# Mutating a nanobody against an MGMT family protein

The target is an MGMT family protein from Propioniciclava: MPPEHADAIARVLLAVSVIPAGRVATYGDIGRVAGVGPRQVGAVLRDHDEREQGASVPWWRVLSASGTSPVLDAARPFWDAEGITVDASGRGCRLRAYRADPHQLAADYAAALTAGAAGPDGRGVTLS

The starting binder is a nanobody, numbered sequentially along its chain: EVQLVESGGGLVQAGGSLRLSCVASGITVSDAALAWYRQPPGNERDWVATISGRRIDYADSVKGRFTVSRDNAKNTLYLQMNSLEPEDTATYYCWDFEDDIWGQGTLVTVSS

Predicted structure:
């Protein structure tokens, strides 16, 4: 059977890793791509950050449905480098300006998953 | 399912103190990204404070007067409010960043 039911942590981290620089995604966007709930996306990212040893993933690009960041102060230097401007609320950014296209995100995730899996054909995960 | 229930609001004199509670179910408070917001009468919701992992941030207007804390055994987020002023009068809400869930709110009235 396809390994898409395997390690949820790995699926979340892969989905986050494909968000383009200068773009953001909501917890829900990542959850839909990785096949988990938005709560689990948040938990994975907080645990990854606390381990200090994990591969760097762009956690600063993942926001609430309103475009706010629970770790804004830590995210600010990365946002500055990527051209993401803090909105008038002071707590996030305008999603309409920066949100990655959900269809493109799903496509990039699928391509990355296939490149890392046994099936090179790009249509899906091979059996084995 | 995630639910947040605020309590502890009431009428208090200026200069007084209150502690608000946000009891969570369906999540573990220590593993959540949560915020306190408040909505003054006739106004929009204003950000008060955020807690995510070990990070806690406060709005400038409440820094030094308000303190966020957790009681993991009770799965509860607290907002300790000291030196209350009439402009702190608002309905206070607890909010979950990831699930986009709001509590029902608890009213704080600060009389002069």
């Amino acid at each position: 059977m396809p390994p898409e039911h395997a390690d949820a942590i790995a699926r979340v981290l892969l989905a986050v890793s494909v968000i383009p620089a200068g773009r953001v995604a909501t917890y829900g966007d990542i959850g839909r791509v990785a096949g988990v709930g938005p709560r689990q996306v948040g938990a994975v990212l907080r645990d990854h950050d606390e381990r200090e040893q994990g591969a760097s993933v762009p956690w600063w690009r993942v926001l609430s449905a309103s475009g706010t960041s629970p770790v804004l102060d830590a995210a600010r230097p990365f946002w500055d480098a990527e051209g993401i401007t803090v909105d008038a609320s002071g707590r996030g950014c305008r999603l309409r300006a920066y949100r990655a296209d959900p269809h493109q995100l799903a496509a990039d995730y699928a391509a990355a998953l296939t490149a890392g899996a046994a099936g090179p054909d790009g249509r899906g995960v091979t059996l084995s | 399912e995630v639910q947040l229930v605020e309590s502890g609001g009431g009428l208090v004199q200026a200069g007084g103190s209150l502690r608000l509670s946000c009891v969570a179910s369906g999540i573990t408070v220590s593993d959540a990204a949560l915020a306190w917001y408040r909505q003054p009468p006739g106004n929009e919701r204003d950000w008060v404070a955020t807690i995510s992992g070990r990070r806690i941030d406060y709005a400038d207007s409440v820094k030094g007067r308000f303190t966020v804390s957790r009681d993991n055994a009770k799965n509860t987020l607290y907002l300790q409010m000291n030196s209350l002023e009439p402009e702190d009068t608002a309905t206070y809400y607890c909010w979950d960043f990831e699930d986009d869930i709001w509590g029902q709110g608890t009213l704080v009235t600060v009389s002069s």

All structures and binding effects here are computed predictions, not measurements.

## 1. Ser52Leu

The first candidate carries Ser52Leu in CDR2 and is predicted to bind far more weakly than the starting nanobody, which remains the template, the best design so far. The binder's Ser52 only grazes target Arg46, Pro70 and Val71. With leucine there, no reliable complex emerges, a loss that such light contacts do not explain.

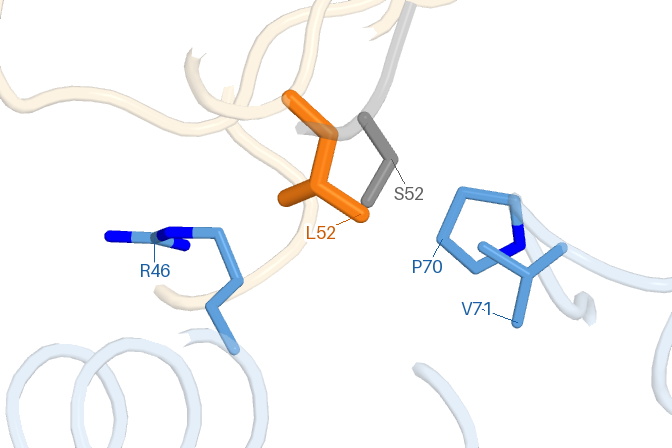
Ser52Leu beside target Arg46, Pro70 and Val71, with the old side chain gray, the new one orange and target residues blue. In every panel, a dashed line is a polar contact in that particular model; some don't hold up in repeat predictions, and the text doesn't count them.

## 2. Asp100Phe

Asp100Phe, in CDR3, makes predicted binding much weaker. The aspartate just brushes target Ala65, yet the phenylalanine candidate has no dependable binding mode. Losing a negative charge near the target's arginines may matter, though the direct contacts cannot show this.

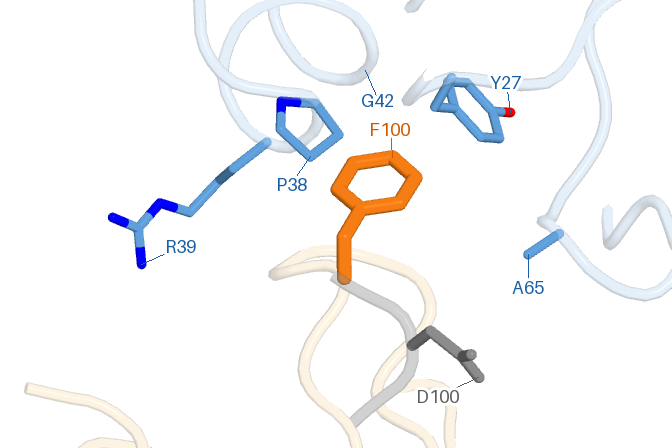
Asp100Phe with target Tyr27, Pro38, Arg39 and Ala65.

## 3. Ala32Ile

With Ala32Ile in CDR1, the nanobody is predicted to bind far more weakly. Alanine lightly touches target Arg46, whereas isoleucine rests against target Arg39, and the binder's Trp95 gains contact with target Thr68. The contacts leave the loss unexplained, but they show that added contact need not mean a better design.

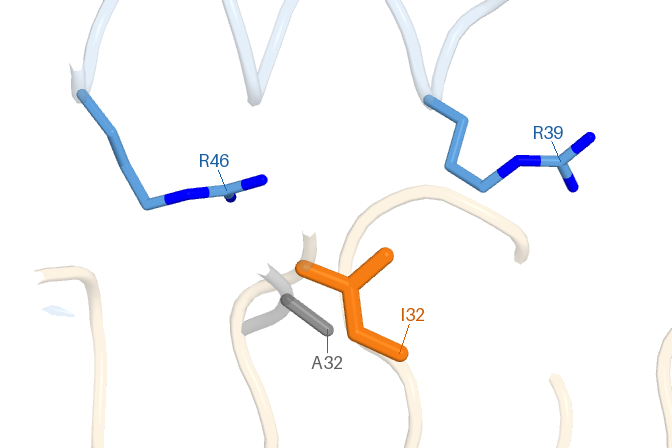
Ala32Ile with target Arg39 and Arg46.

## 4. Glu98Asp

Shortening a CDR3 side chain through Glu98Asp greatly weakens predicted binding. The glutamate lies against target Tyr27, Pro38, Arg39 and Gly42 while forming a salt bridge with Arg46. Aspartate keeps the bridge and the Arg39 contact but loses the rest. Charge alone therefore seems insufficient: glutamate's extra methylene probably lets it fill the site as well.

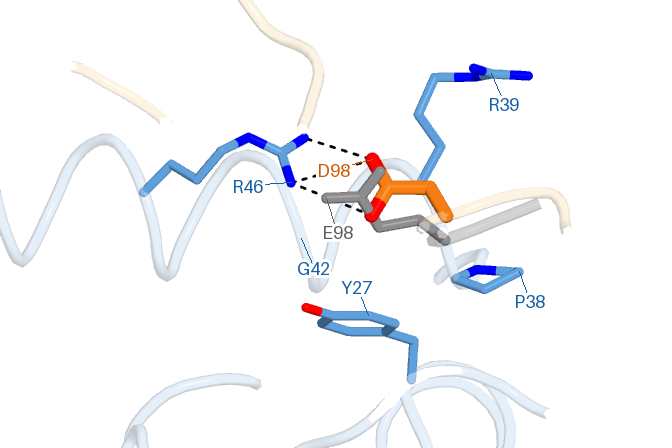
Glu98Asp with target Tyr27, Pro38, Arg39, Gly42 and Arg46.

## 5. Thr50Tyr, Glu98Asp and Asp99Gly

This candidate combines Thr50Tyr in CDR2 with Glu98Asp and Asp99Gly in CDR3, and is predicted to bind much more weakly. In the template, Thr50 meets target Pro70 and Asp99 meets target Arg39, but the candidate cannot be placed on the target with confidence. Glu98Asp is damaging by itself, so the other mutations cannot be judged separately.

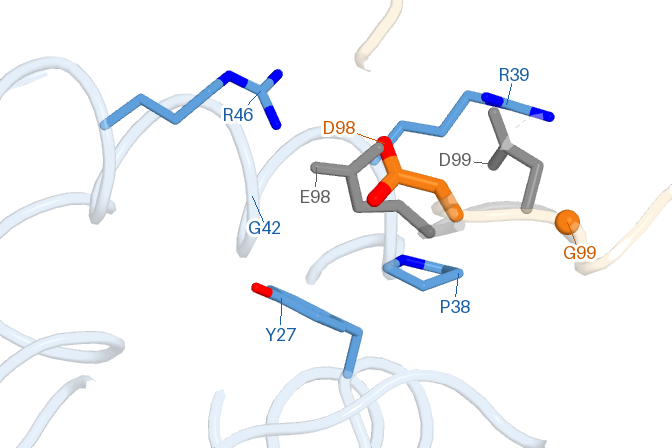
Glu98Asp and Asp99Gly with target Tyr27, Pro38, Arg39, Gly42 and Arg46.

## 6. Ala32Ser, Ser52Phe and Glu98Leu

Together, Ala32Ser, Ser52Phe and Glu98Leu give a candidate predicted to bind more weakly. Ser32 hydrogen-bonds to target Arg39, and Phe52 lies against target Gly42, Arg46 and Pro70. The binder also gains a salt bridge from Asp31 to target Arg46, and backbone hydrogen bonds linking its Ser30 to Arg46 and its Arg54 to target Glu50. Uncharged Leu98, however, gives up both the Arg46 bridge and the contact with target Pro38, which may outweigh those gains.

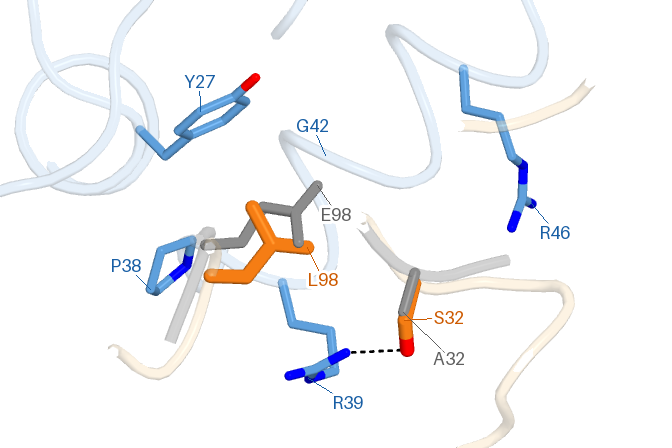
Glu98Leu and Ala32Ser with target Tyr27, Pro38, Arg39, Gly42 and Arg46.

## 7. Ser52Gln

Ser52Gln is predicted to bind far more weakly. As with leucine, serine's light contact with target Arg46, Pro70 and Val71 gives way to an uncertain complex. Glutamine is polar, so hydrophobicity alone is unlikely to be the trouble here.

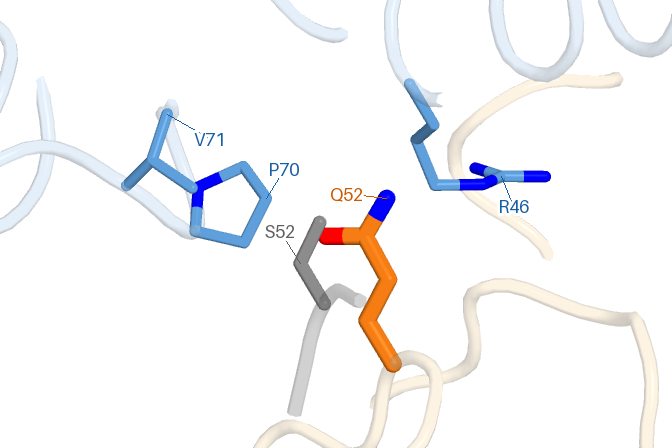
Ser52Gln with target Arg46, Pro70 and Val71.

## 8. Asp31Ala, Ile56Thr and Phe97Tyr

The candidate with Asp31Ala in CDR1, Ile56Thr in CDR2 and Phe97Tyr in CDR3 is predicted to bind more tightly and becomes the template. Position 31 keeps its hydrogen bond to target Arg46, which uses the backbone and so needs no aspartate. Neither residue at 56 makes steady contact. Tyr97, like phenylalanine, covers target Ser64, Thr68, Ser69 and Pro70, and its hydroxyl may suit that partly polar loop. A salt bridge also appears between binder Asp57 and target Arg91. No single mutation can take the credit.

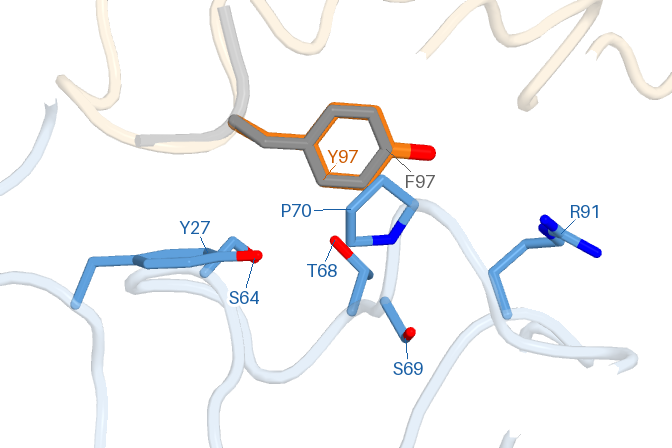
Phe97Tyr with target Ser64, Thr68, Ser69, Pro70 and Arg91.

## 9. Gly53Asn

Predicted binding weakens with Gly53Asn in CDR2. Glycine skims target Arg46, and asparagine presses on it more fully. The new side chain might crowd that arginine or strain a loop that favors glycine's flexibility.

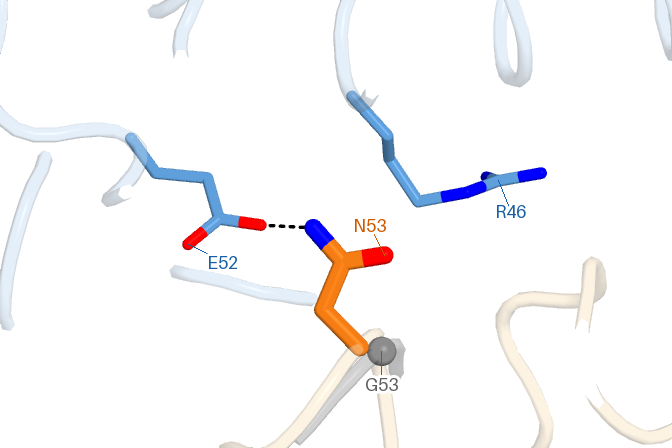
Gly53Asn with target Arg46 and Glu52.

## 10. Ser52Trp

The Ser52Trp candidate is predicted to bind more weakly. Tryptophan makes firm contact with target Arg46, Pro70 and Val71, which serine only grazes, but the salt bridge from binder Glu98 to Arg46 disappears. New contact with this arginine may come at the expense of a more useful pairing.

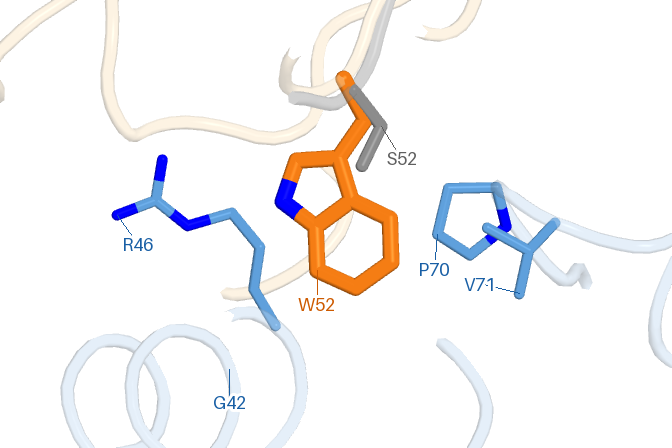
Ser52Trp with target Gly42, Arg46, Pro70 and Val71.

## 11. Asp99Glu

Lengthened by Asp99Glu in CDR3, the nanobody is predicted to bind more tightly, and this candidate takes over as the template. Both side chains lie against target Arg39, though only the aspartate forms a salt bridge in this comparison. The contacts thus do not explain the gain. Glutamate may offer a more comfortable reach while keeping negative charge nearby.

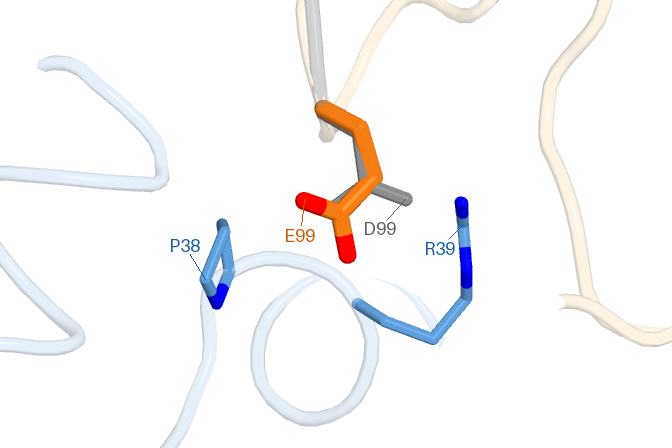
Asp99Glu with target Pro38 and Arg39.

## 12. Ala33Thr and Thr50Val

Pairing Ala33Thr in CDR1 with Thr50Val in CDR2 yields a candidate predicted to bind more weakly. Both positions still touch target Pro70, and Thr33 adds a hydrogen bond to target Arg46. Extra bulk at 33 or the lost hydroxyl at 50 could be responsible, but the contacts reveal no clear cause.

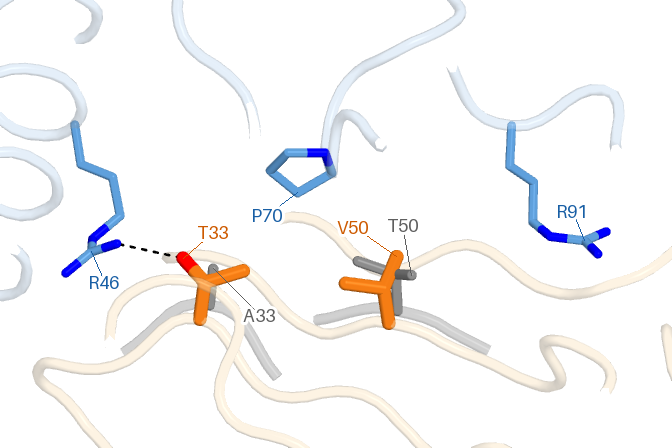
Ala33Thr and Thr50Val with target Arg46, Pro70 and Arg91.

## 13. Ala31Asp and Glu98Leu

With Ala31Asp and Glu98Leu, predicted binding is far weaker. The backbone hydrogen bond from position 31 to target Arg46 persists. Leu98 still meets target Tyr27, Arg39 and Gly42, but loses Pro38 and the Arg46 salt bridge. That makes leucine the likelier cause, and together with Glu98Asp suggests that this position needs both reach and charge.

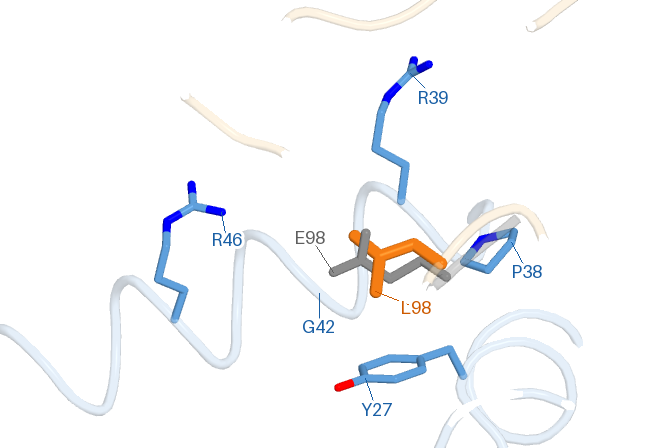
Glu98Leu with target Tyr27, Pro38, Arg39, Gly42 and Arg46.

## 14. Thr28Ser

Thr28Ser, in CDR1, is predicted to bind about as tightly as the template and is not carried forward. Neither residue has lasting contact with the target, so removing a methyl group plausibly matters little.

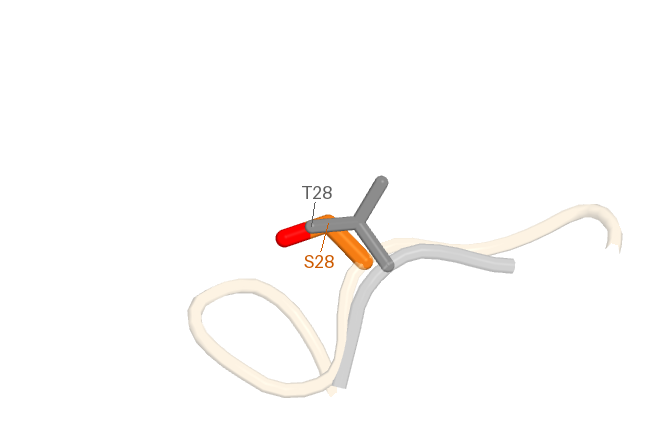
Thr28Ser, with no target residue close enough to be drawn.

## 15. Asp96Ser and Tyr97Asp

The CDR3 mutations Asp96Ser and Tyr97Asp produce a candidate predicted to bind much more weakly. Position 96 has no steady contact before or after. Asp97 keeps target Ser64 and hydrogen-bonds to the backbone of target Ala65, but loses the ring's contacts with Thr68, Ser69 and Pro70, and the nanobody sits differently. The ring may anchor the binder, although the charge lost at 96 could also contribute.

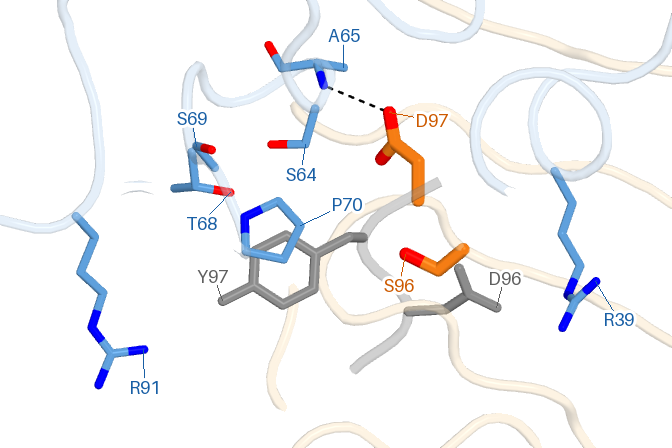
Tyr97Asp and Asp96Ser with target Arg39, Ser64, Ala65, Thr68, Ser69 and Pro70.

## 16. Ile27Phe and Ala31Asp

Carrying Ile27Phe and Ala31Asp in CDR1, this candidate is predicted to bind more tightly and becomes the template. Position 27 still rests on target Arg39, and position 31 retains its backbone hydrogen bond to target Arg46. An aromatic ring can interact favorably with arginine's flat, charged end, while the restored aspartate adds complementary charge. Either could account for the gain.

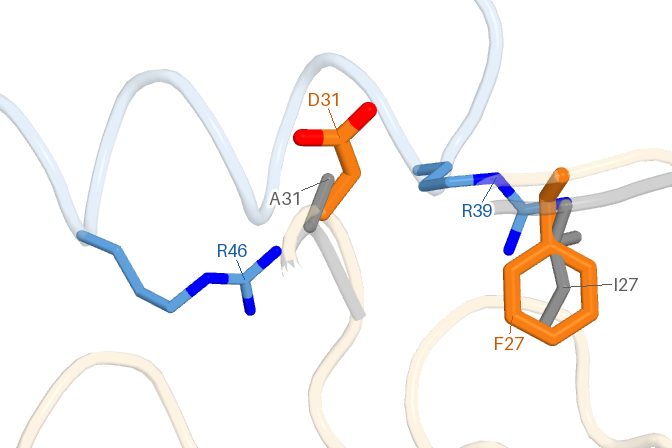
Ala31Asp and Ile27Phe with target Arg39 and Arg46.

## 17. Tyr97His

Tyr97His sharply weakens predicted binding. Histidine keeps tyrosine's contacts with target Ser64, Thr68, Ser69 and Pro70, reaches target Tyr27 and hydrogen-bonds to the Thr68 backbone. Elsewhere, binder Glu99 gains target Pro38, while binder Ala33 loses Pro70. These changes hardly explain so large a drop, but the smaller, more polar ring may cover the loop less effectively.

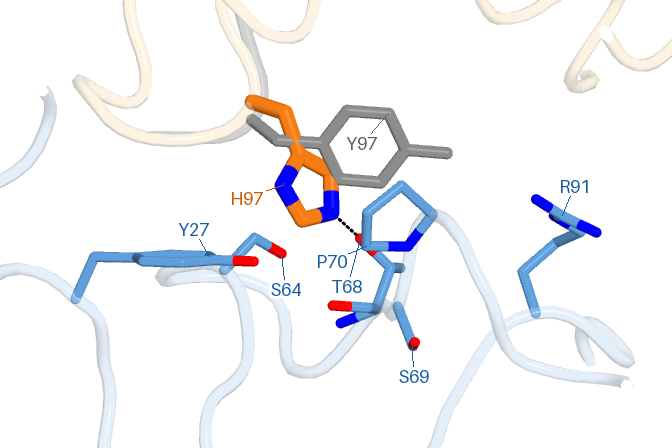
Tyr97His with target Tyr27, Ser64, Thr68, Ser69 and Pro70.

## 18. Glu98Lys

After the charge reversal Glu98Lys, the nanobody is predicted to bind far more weakly. Glutamate fits between target Arg39 and Arg46, bridging to the latter, whereas the lysine candidate finds no trustworthy placement. Repulsion from those arginines is a likely reason.

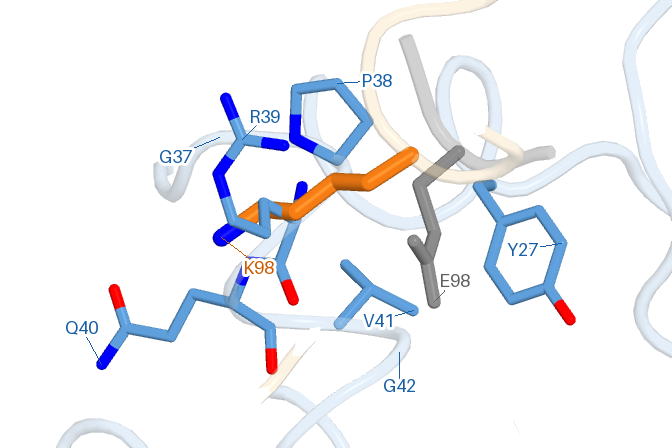
Glu98Lys laid onto the template's pose, with target Tyr27, Pro38, Arg39 and Gly42.

## 19. Phe27Trp and Ser52Trp

The candidate with Phe27Trp and Ser52Trp is predicted to bind more weakly. Trp27 stays against target Arg39, and Trp52 contacts target Arg46, Asp49, Pro70 and Val71, but binder Glu98 loses its contact with Arg39. Ser52Trp alone also disturbs Glu98, so it may be the cause again, leaving the effect of Trp27 uncertain.

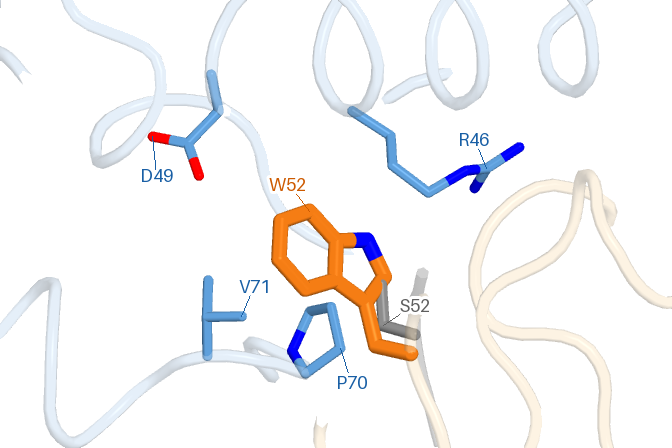
Ser52Trp with target Arg46, Asp49, Pro70 and Val71.

## What the predictions favor

The best design is candidate 16, which carries Ile27Phe, Ile56Thr, Phe97Tyr and Asp99Glu and is predicted to bind far more tightly than the starting nanobody: EVQLVESGGGLVQAGGSLRLSCVASGFTVSDAALAWYRQPPGNERDWVATISGRRTDYADSVKGRFTVSRDNAKNTLYLQMNSLEPEDTATYYCWDYEEDIWGQGTLVTVSS

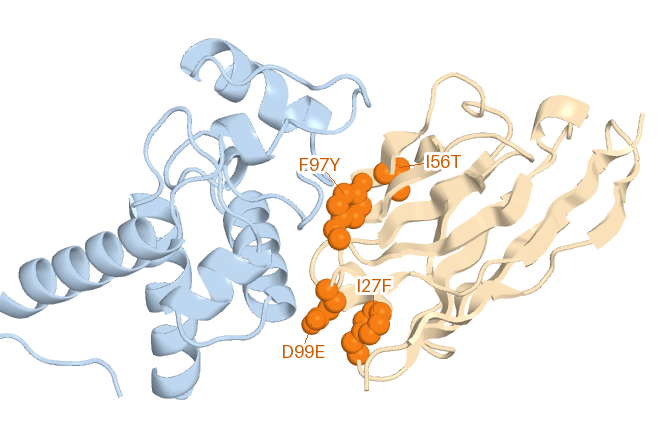
The final complex, with the target pale blue, the binder pale orange and side chains that differ from the start as orange spheres.

In this confidently modelled complex, acidic binder residues meet the target's helical arginines. Glu98 bridges to Arg46 while lying against Tyr27, Pro38, Arg39 and Gly42, and both Asp96 and Glu99 now form salt bridges with Arg39. Binder Phe27 also rests on Arg39, and the Asp31 backbone bonds to Arg46. The predictions favor glutamate at both 98 and 99, and every candidate with a shorter, neutral or positive residue at 98 fares worse.

The target's loop from Ser64 to Val71 appears to want a six-membered aromatic ring at binder position 97, with small Ala33 and Thr50 against its Pro70. Binder Trp95 and Asp100 touch the loop's Ser64 and Ala65, respectively. Around the edge, binder Trp47 meets target Arg91 and binder Arg55 bridges to target Asp49, while binder Asp57 remains near the like charge of target Asp73.

The predictions argue against enlarging binder positions 32, 52 and 53, replacing Asp100 with phenylalanine, or putting a smaller polar residue at 97. Above all, they favor preserving the fit of Glu98 and the ring at 97 over adding contacts around them.